Side-chain replacements in a minibinder against a DUF1934 protein

The target was a DUF1934 domain-containing protein from Bacillales.

Target sequence: MQEVRIKLTAKHLVEGNEEETIHDYTGRYVKKENAWYLTYREQMEGIGEVGTTLRLEEKSVTLVRQGQVSSRQQFEKGKSTHSVYRSPYGPFDMETHTNKLRIQVQDGMPRNVEIAYQLWMSGQYAGEHRLQIQINP

Starting binder sequence: MSSEELKKFKEKAIELVEEGKFESSLLLQIDTALKYGVGEELAEVIEEIVEEGLKRASKAARRMFKAFRKALKEGDPKKAGRAAYFYAIMLYN

Structure prediction before any mutation:
Amino acid sequence: MQEVRIKLTAKHLVEGNEEETIHDYTGRYVKKENAWYLTYREQMEGIGEVGTTLRLEEKSVTLVRQGQVSSRQQFEKGKSTHSVYRSPYGPFDMETHTNKLRIQVQDGMPRNVEIAYQLWMSGQYAGEHRLQIQINP
Amino acid sequence: MSSEELKKFKEKAIELVEEGKFESSLLLQIDTALKYGVGEELAEVIEEIVEEGLKRASKAARRMFKAFRKALKEGDPKKAGRAAYFYAIMLYN
């Protein structure tokens, strides 16, 4: 596994209001078969440490979280996917509709991932989301 | 819950609100409500903290504070916890 630096920018728009968070992580990178795997530890305010794995494929991204919360969320351009987000206070059924998915590769390594999607949480609309992940050796 | 425990809880929960750490403040309040139950004194203190949170919070955090207040009025701290995690999921996704 190779050590990498990760800059994650999350933007969400709910009822015309935009909120943005920016996080820097040190993570690990490995390529296996037809997928790139990035692993890092997130510090979620109020929740604590969450172990996170991104599986990057040519046309899909899978985001796995494990900790006080857990989920396995899949992004596929132009498709709606279902997952469950588990919390100490019960599960949330998540529906993700992915509008944009772009992975830019340089020197055989992903360097930028962009995902634009809409999210529903147990049937309640949870806004438009944009996730940008910048990866540097 | 002793008077000293209640005072320390209030001070910490308000400090978090003043620092803009709305999610942390709500989770602390939820954990306290689950641990001790929501008696008259704790309910009054939580209402003070929620009012301070509502003055400062972003639109999304305001929705969480309002859902939390409603859930506590109904005597359902678990529903309040779910509201807090809804906000957290929105922020980290």

All structures and outcomes here reflect a computational view of the interface, not laboratory measurements.

(1) The replacement A60L, in binder helix 4, was predicted to impair binding severely. Alanine had only grazed target E19, and with leucine the binder could not be placed reliably, leaving no contacts to explain the loss. The starting sequence remained the working design.

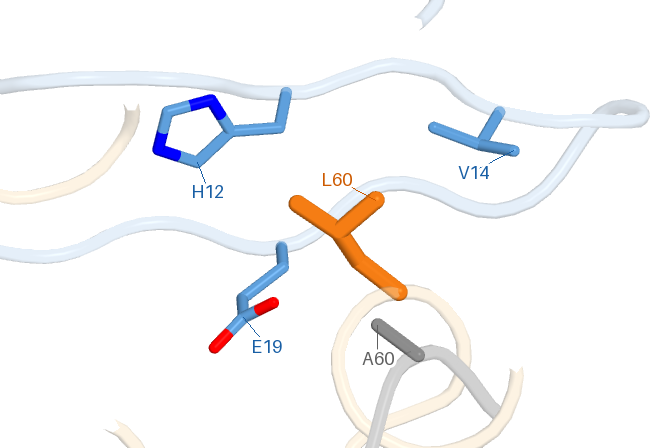
A60L near target H12, V14 and E19, with the old side chain gray, the new one orange and target residues blue. Only one of the repeated predictions is pictured each time, with dashes for its possible hydrogen bonds; a bond that most other predictions lack is treated as absent in the text.

(2) For Y92R, in helix 5, the predicted effect was positive. Arginine kept tyrosine's packing against target M44 and the backbone-mediated hydrogen bonds to E45 and R65, but left target H23; binder S58 also lost its bond to target E19. No new contact explained the gain, though a positive charge may have suited the target's nearby E42 and E45. Y92R was carried forward.

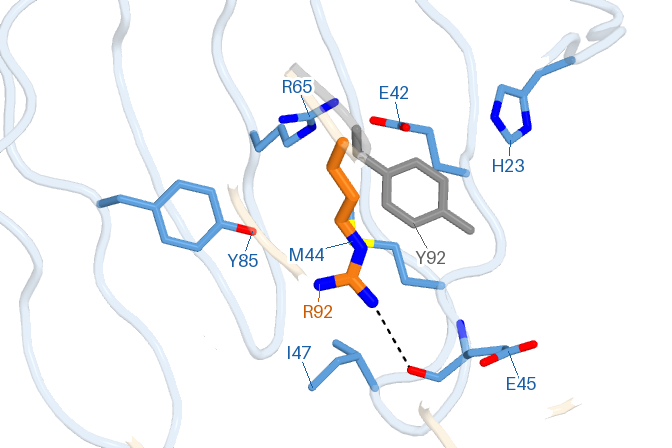
Y92R among target H23, E42, M44, E45 and R65.

(3) The candidate with E23N, in helix 2, was predicted to bind far worse. Binder E23 had lain against target E45 and bonded to it through the backbone, bringing two negative charges together. Asparagine removed one charge, yet gave no dependable complex and was discarded.

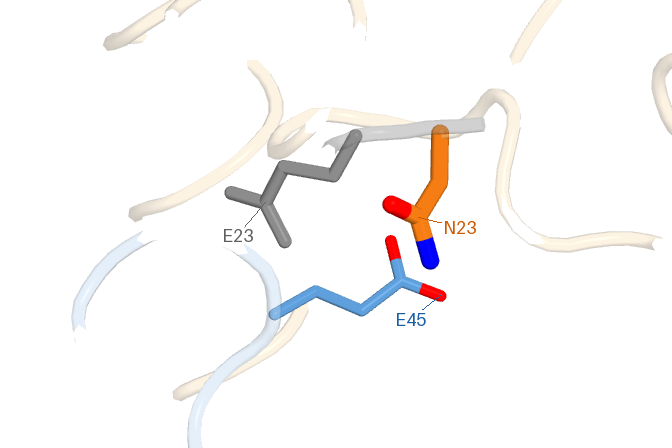
E23N laid onto the earlier design's pose, beside target E45.

(4) E23K was expected to reduce affinity sharply. Lysine could in principle have paired with target E45, but the binder's position became uncertain. Relieving the repulsion was apparently not enough, and glutamate stayed.

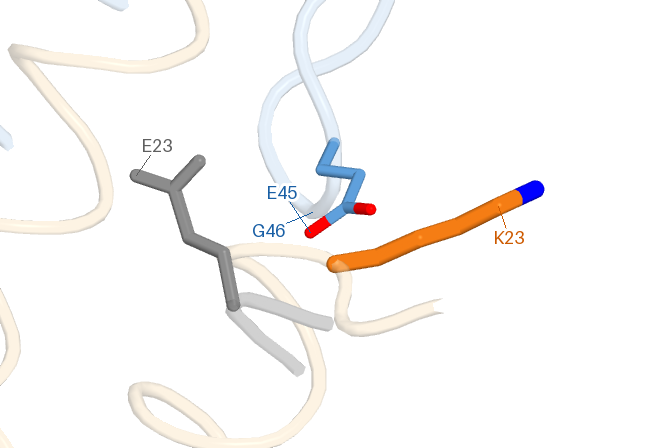
E23K laid onto the earlier design's pose, beside target E45 and G46.

(5) With E23L, the modelled interface improved. Leucine retained the backbone bond to target E45, removed the repulsion and extended the packing to G46 and I47. Binder K21 and Y85 gained packing, while A60, F86 and R92 gave up contacts. Since asparagine and lysine had also removed the negative charge, leucine's advantage probably lay in its nonpolar fit. It joined the working design.

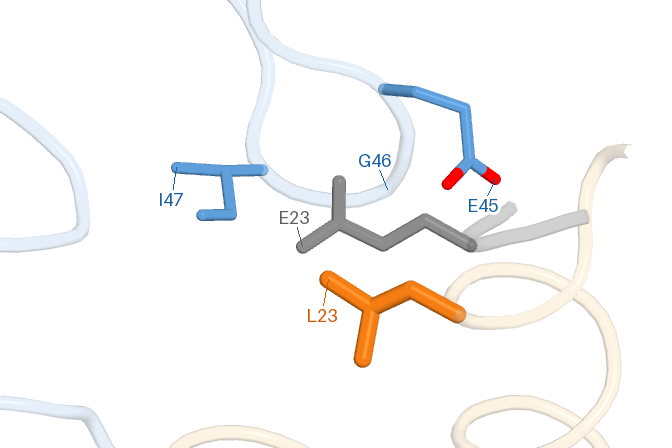
E23L beside target E45, G46 and I47.

(6) S24H, the next position along helix 2, had a negative predicted effect. Serine's hydroxyl had hydrogen-bonded to target E45 and the backbone of G46. Histidine rested against both but preserved only the bond from its own backbone, suggesting that bulk could not substitute for a well-placed hydroxyl on this loop. Serine was retained.

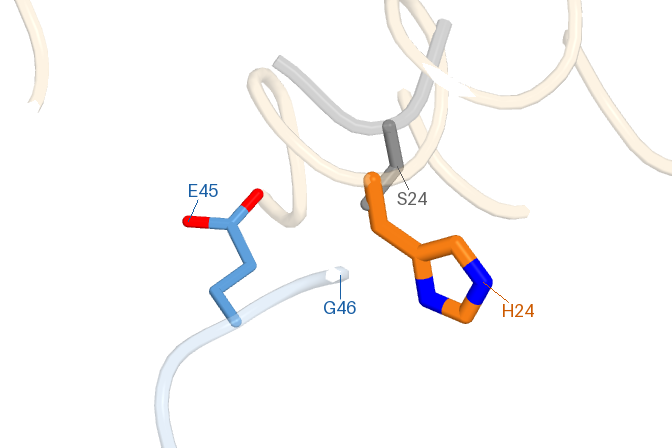
S24H beside target E45 and G46.

(7) Y85R, in helix 5, was predicted to impair binding greatly. Tyrosine had nestled among target I47, V69, S87, P88, Y89 and F92, whereas arginine yielded no trustworthy arrangement. This largely nonpolar patch probably accommodated a charge poorly, and the candidate was dropped.

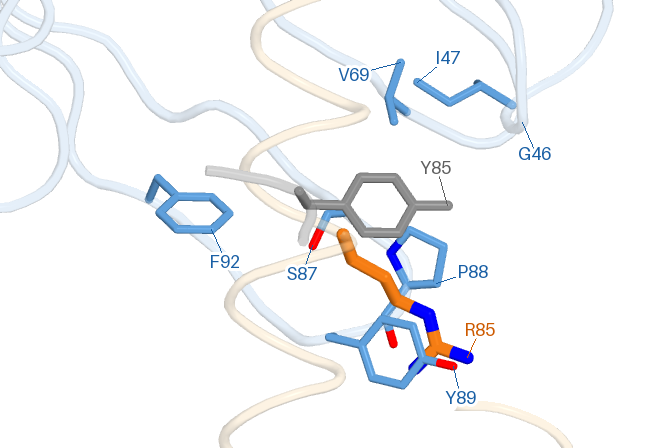
Y85R laid onto the earlier design's pose, among target I47, V69, S87, P88, Y89 and F92.

(8) Under L23F/G81A/N93Q, the modelled interface deteriorated badly. Binder L23 had fitted against target E45 to I47, G81 in helix 5 had skimmed target Y89, and the terminal N93 had hydrogen-bonded to target R65, Q73 and Y117. Each replacement added bulk, so crowding was plausible, but no reliable complex emerged and none could be blamed individually. None was kept.

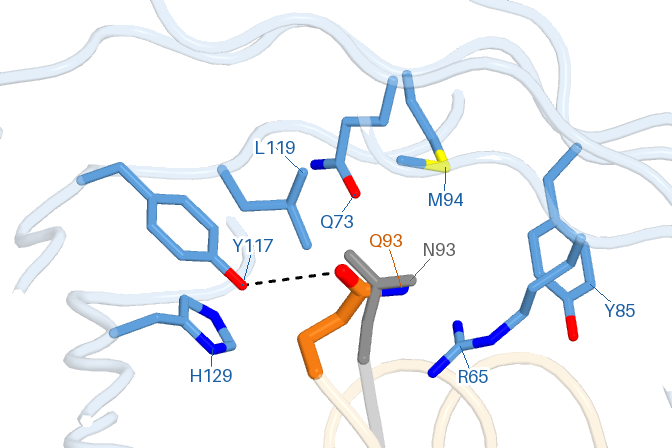
N93Q near target R65, Q73, Y117 and H129.

(9) A61K, in helix 4, was expected to enhance affinity. Alanine had made no consistent contact, and lysine merely brushed target E19. Contacts thus explained little, although attraction to that acidic stretch may have helped. The working design now carried E23L/A61K/Y92R.

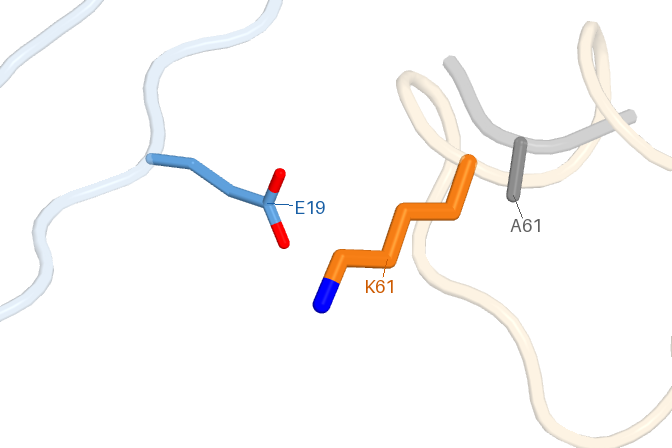
A61K beside target E19.

(10) A60L/Y85M/R92Y left predicted binding about the same. Leucine packed against target V14 and E19, while methionine covered the old tyrosine's patch except for V69 and P88. In the working design, binder R92 had by now formed a salt bridge with target E42 and a hydrogen bond to Y25, despite the like charge of target R65 nearby. Tyrosine exchanged these for backbone-mediated bonds to target E45 and R65. Gains and losses may have cancelled, and the candidate was set aside.

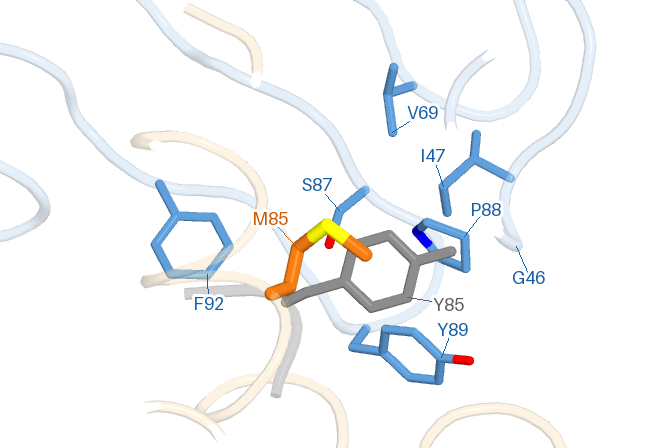
Y85M among target I47, V69, S87, P88, Y89 and F92.

(11) The I30V/A60L/Y85M candidate was predicted to bind better. Valine, in helix 2, maintained isoleucine's contact with target Y89. Leucine lay across target V14, N17 and E19, and flexible, nonpolar methionine met I47, S87, Y89 and F92. Unlike candidate 10, this one both retained binder R92 and carried V30, so no single replacement earned the credit. All three were adopted, including the A60L that had fared so poorly alone, whose effect evidently depended on the surrounding sequence.

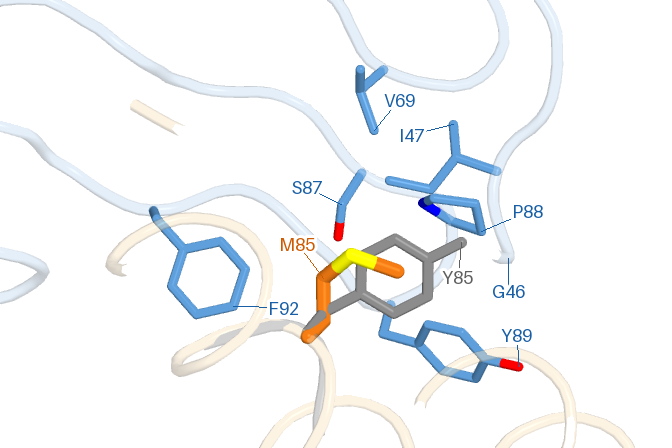
Y85M with target I47, S87, Y89, F92 and their neighbours.

(12) The predicted effect of R82I/R92F/N93Q was negative. Isoleucine, in helix 5, still touched target Y89 and F92 but could not reproduce arginine's hydrogen bonds to the backbone of Y89, G90 and P91. Phenylalanine forfeited the links to target Y25 and E42 and the packing on H23 and M44, while glutamine lost the side-chain bonds to target R65 and Q73. These polar losses together probably explained the decline, and the working design stood.

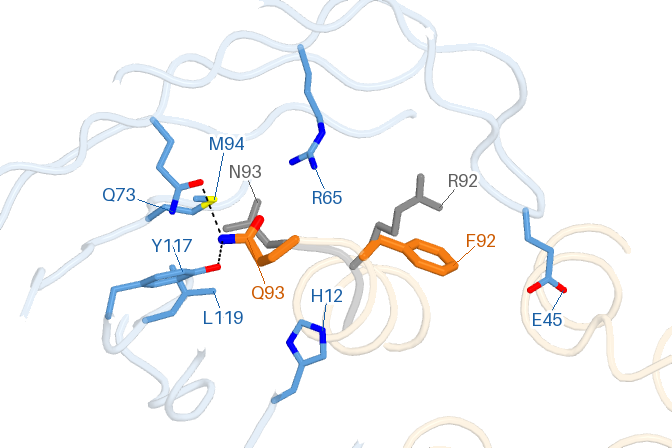
N93Q and R92F near target H12, E45, R65, Q73 and Y117.

(13) K78R, in helix 5, was neutral for predicted binding. Lysine had scarcely reached target Y89, whereas arginine hydrogen-bonded to the backbone of P88. A peripheral bond may have offered little over contact with water, and lysine stayed.

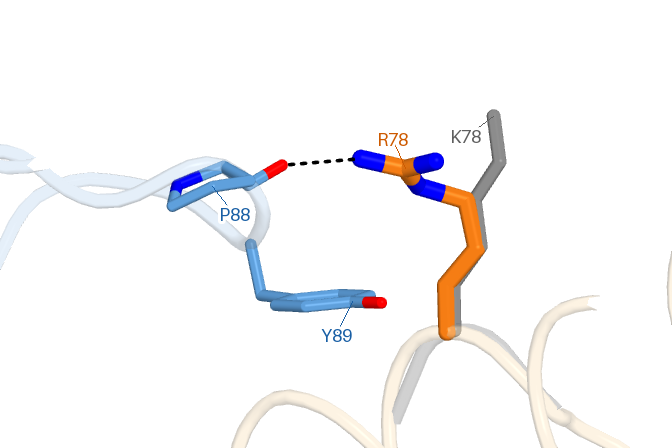
K78R beside target P88 and Y89.

(14) With K61R, expected affinity was essentially unchanged. Arginine turned lysine's glancing contact with target E19 into packing and a salt bridge. Positive charge seemed to matter more here than exact pairing, and the replacement was not taken up.

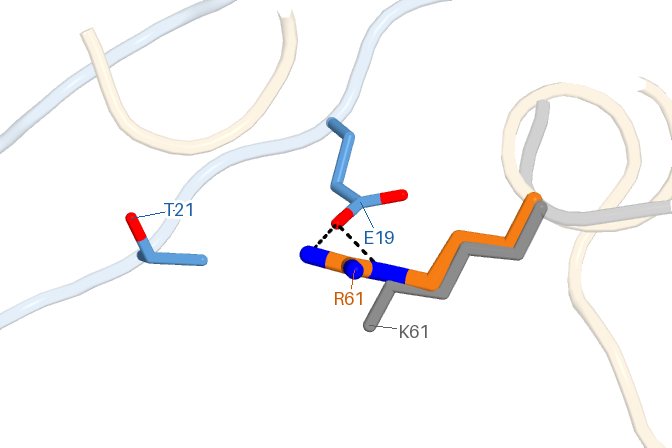
K61R beside target E19 and T21.

(15) L23R/L60S/K78R was predicted to bind much worse. Binder R23 held on to target E45 but lost G46 and I47, and S60 traded leucine's broad packing for a hydrogen bond to target E19. Binder R78 leaned on target Y89. Because K78R alone had been neutral, losing one or both leucines was the likelier cause. The candidate was rejected.

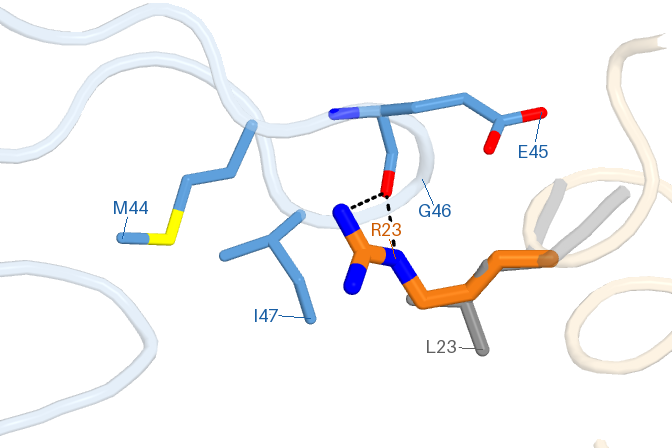
L23R beside target M44, E45, G46 and I47.

(16) L27V, in helix 2, made no appreciable difference to predicted binding. Leucine had packed against target Y89, while the shorter valine hardly reached Y89 or G46, suggesting that this contact contributed little. Leucine remained.

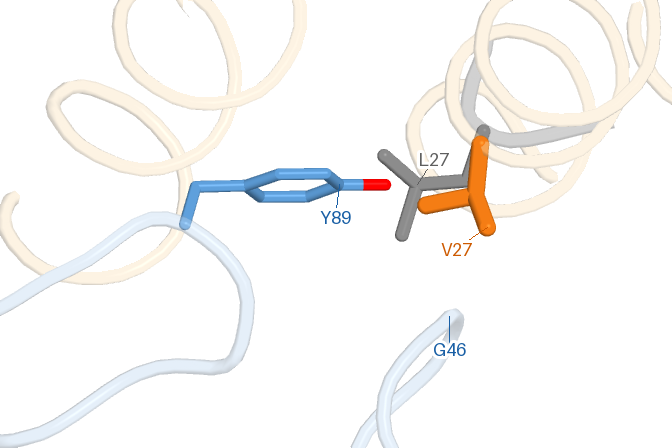
L27V beside target G46 and Y89.

The best design overall was candidate 11, carrying E23L/I30V/A60L/A61K/Y85M/Y92R. It was predicted to bind far better than the start, with a confidently modelled interface.

Final binder sequence: MSSEELKKFKEKAIELVEEGKFLSSLLLQVDTALKYGVGEELAEVIEEIVEEGLKRASKLKRRMFKAFRKALKEGDPKKAGRAAMFYAIMLRN

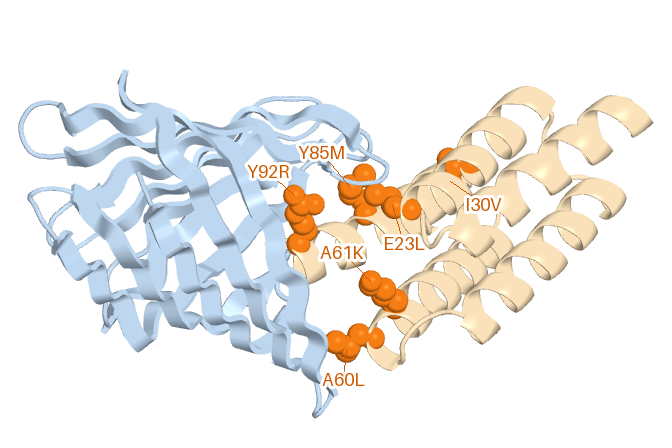
The final complex, with the target pale blue, the binder pale orange and side chains that differ from the start as orange spheres.

The predictions favored nonpolar binder side chains at three sites: leucine at 23 against target E45 to I47, methionine or tyrosine at 85 against target I47, Y89 and F92, and, in the later sequence background, leucine at 60 against target V14 and E19. Binder F86 and I89, never varied, added packing on target F92 and M121. The favored polar anchors were binder S24 on target E45 and G46, R82 on the backbone of the target's Y89 loop, R92 by target Y25 and E42, and N93 by target R65, Q73 and Y117, although R82 and N93 were only replaced in combinations. Either lysine or arginine served at binder position 61, near target E19. The predictions argued against polar or charged residues at binder position 23, histidine at 24, arginine at 85, and combinations that stripped hydrogen bonds from helix 5 and the C-terminus.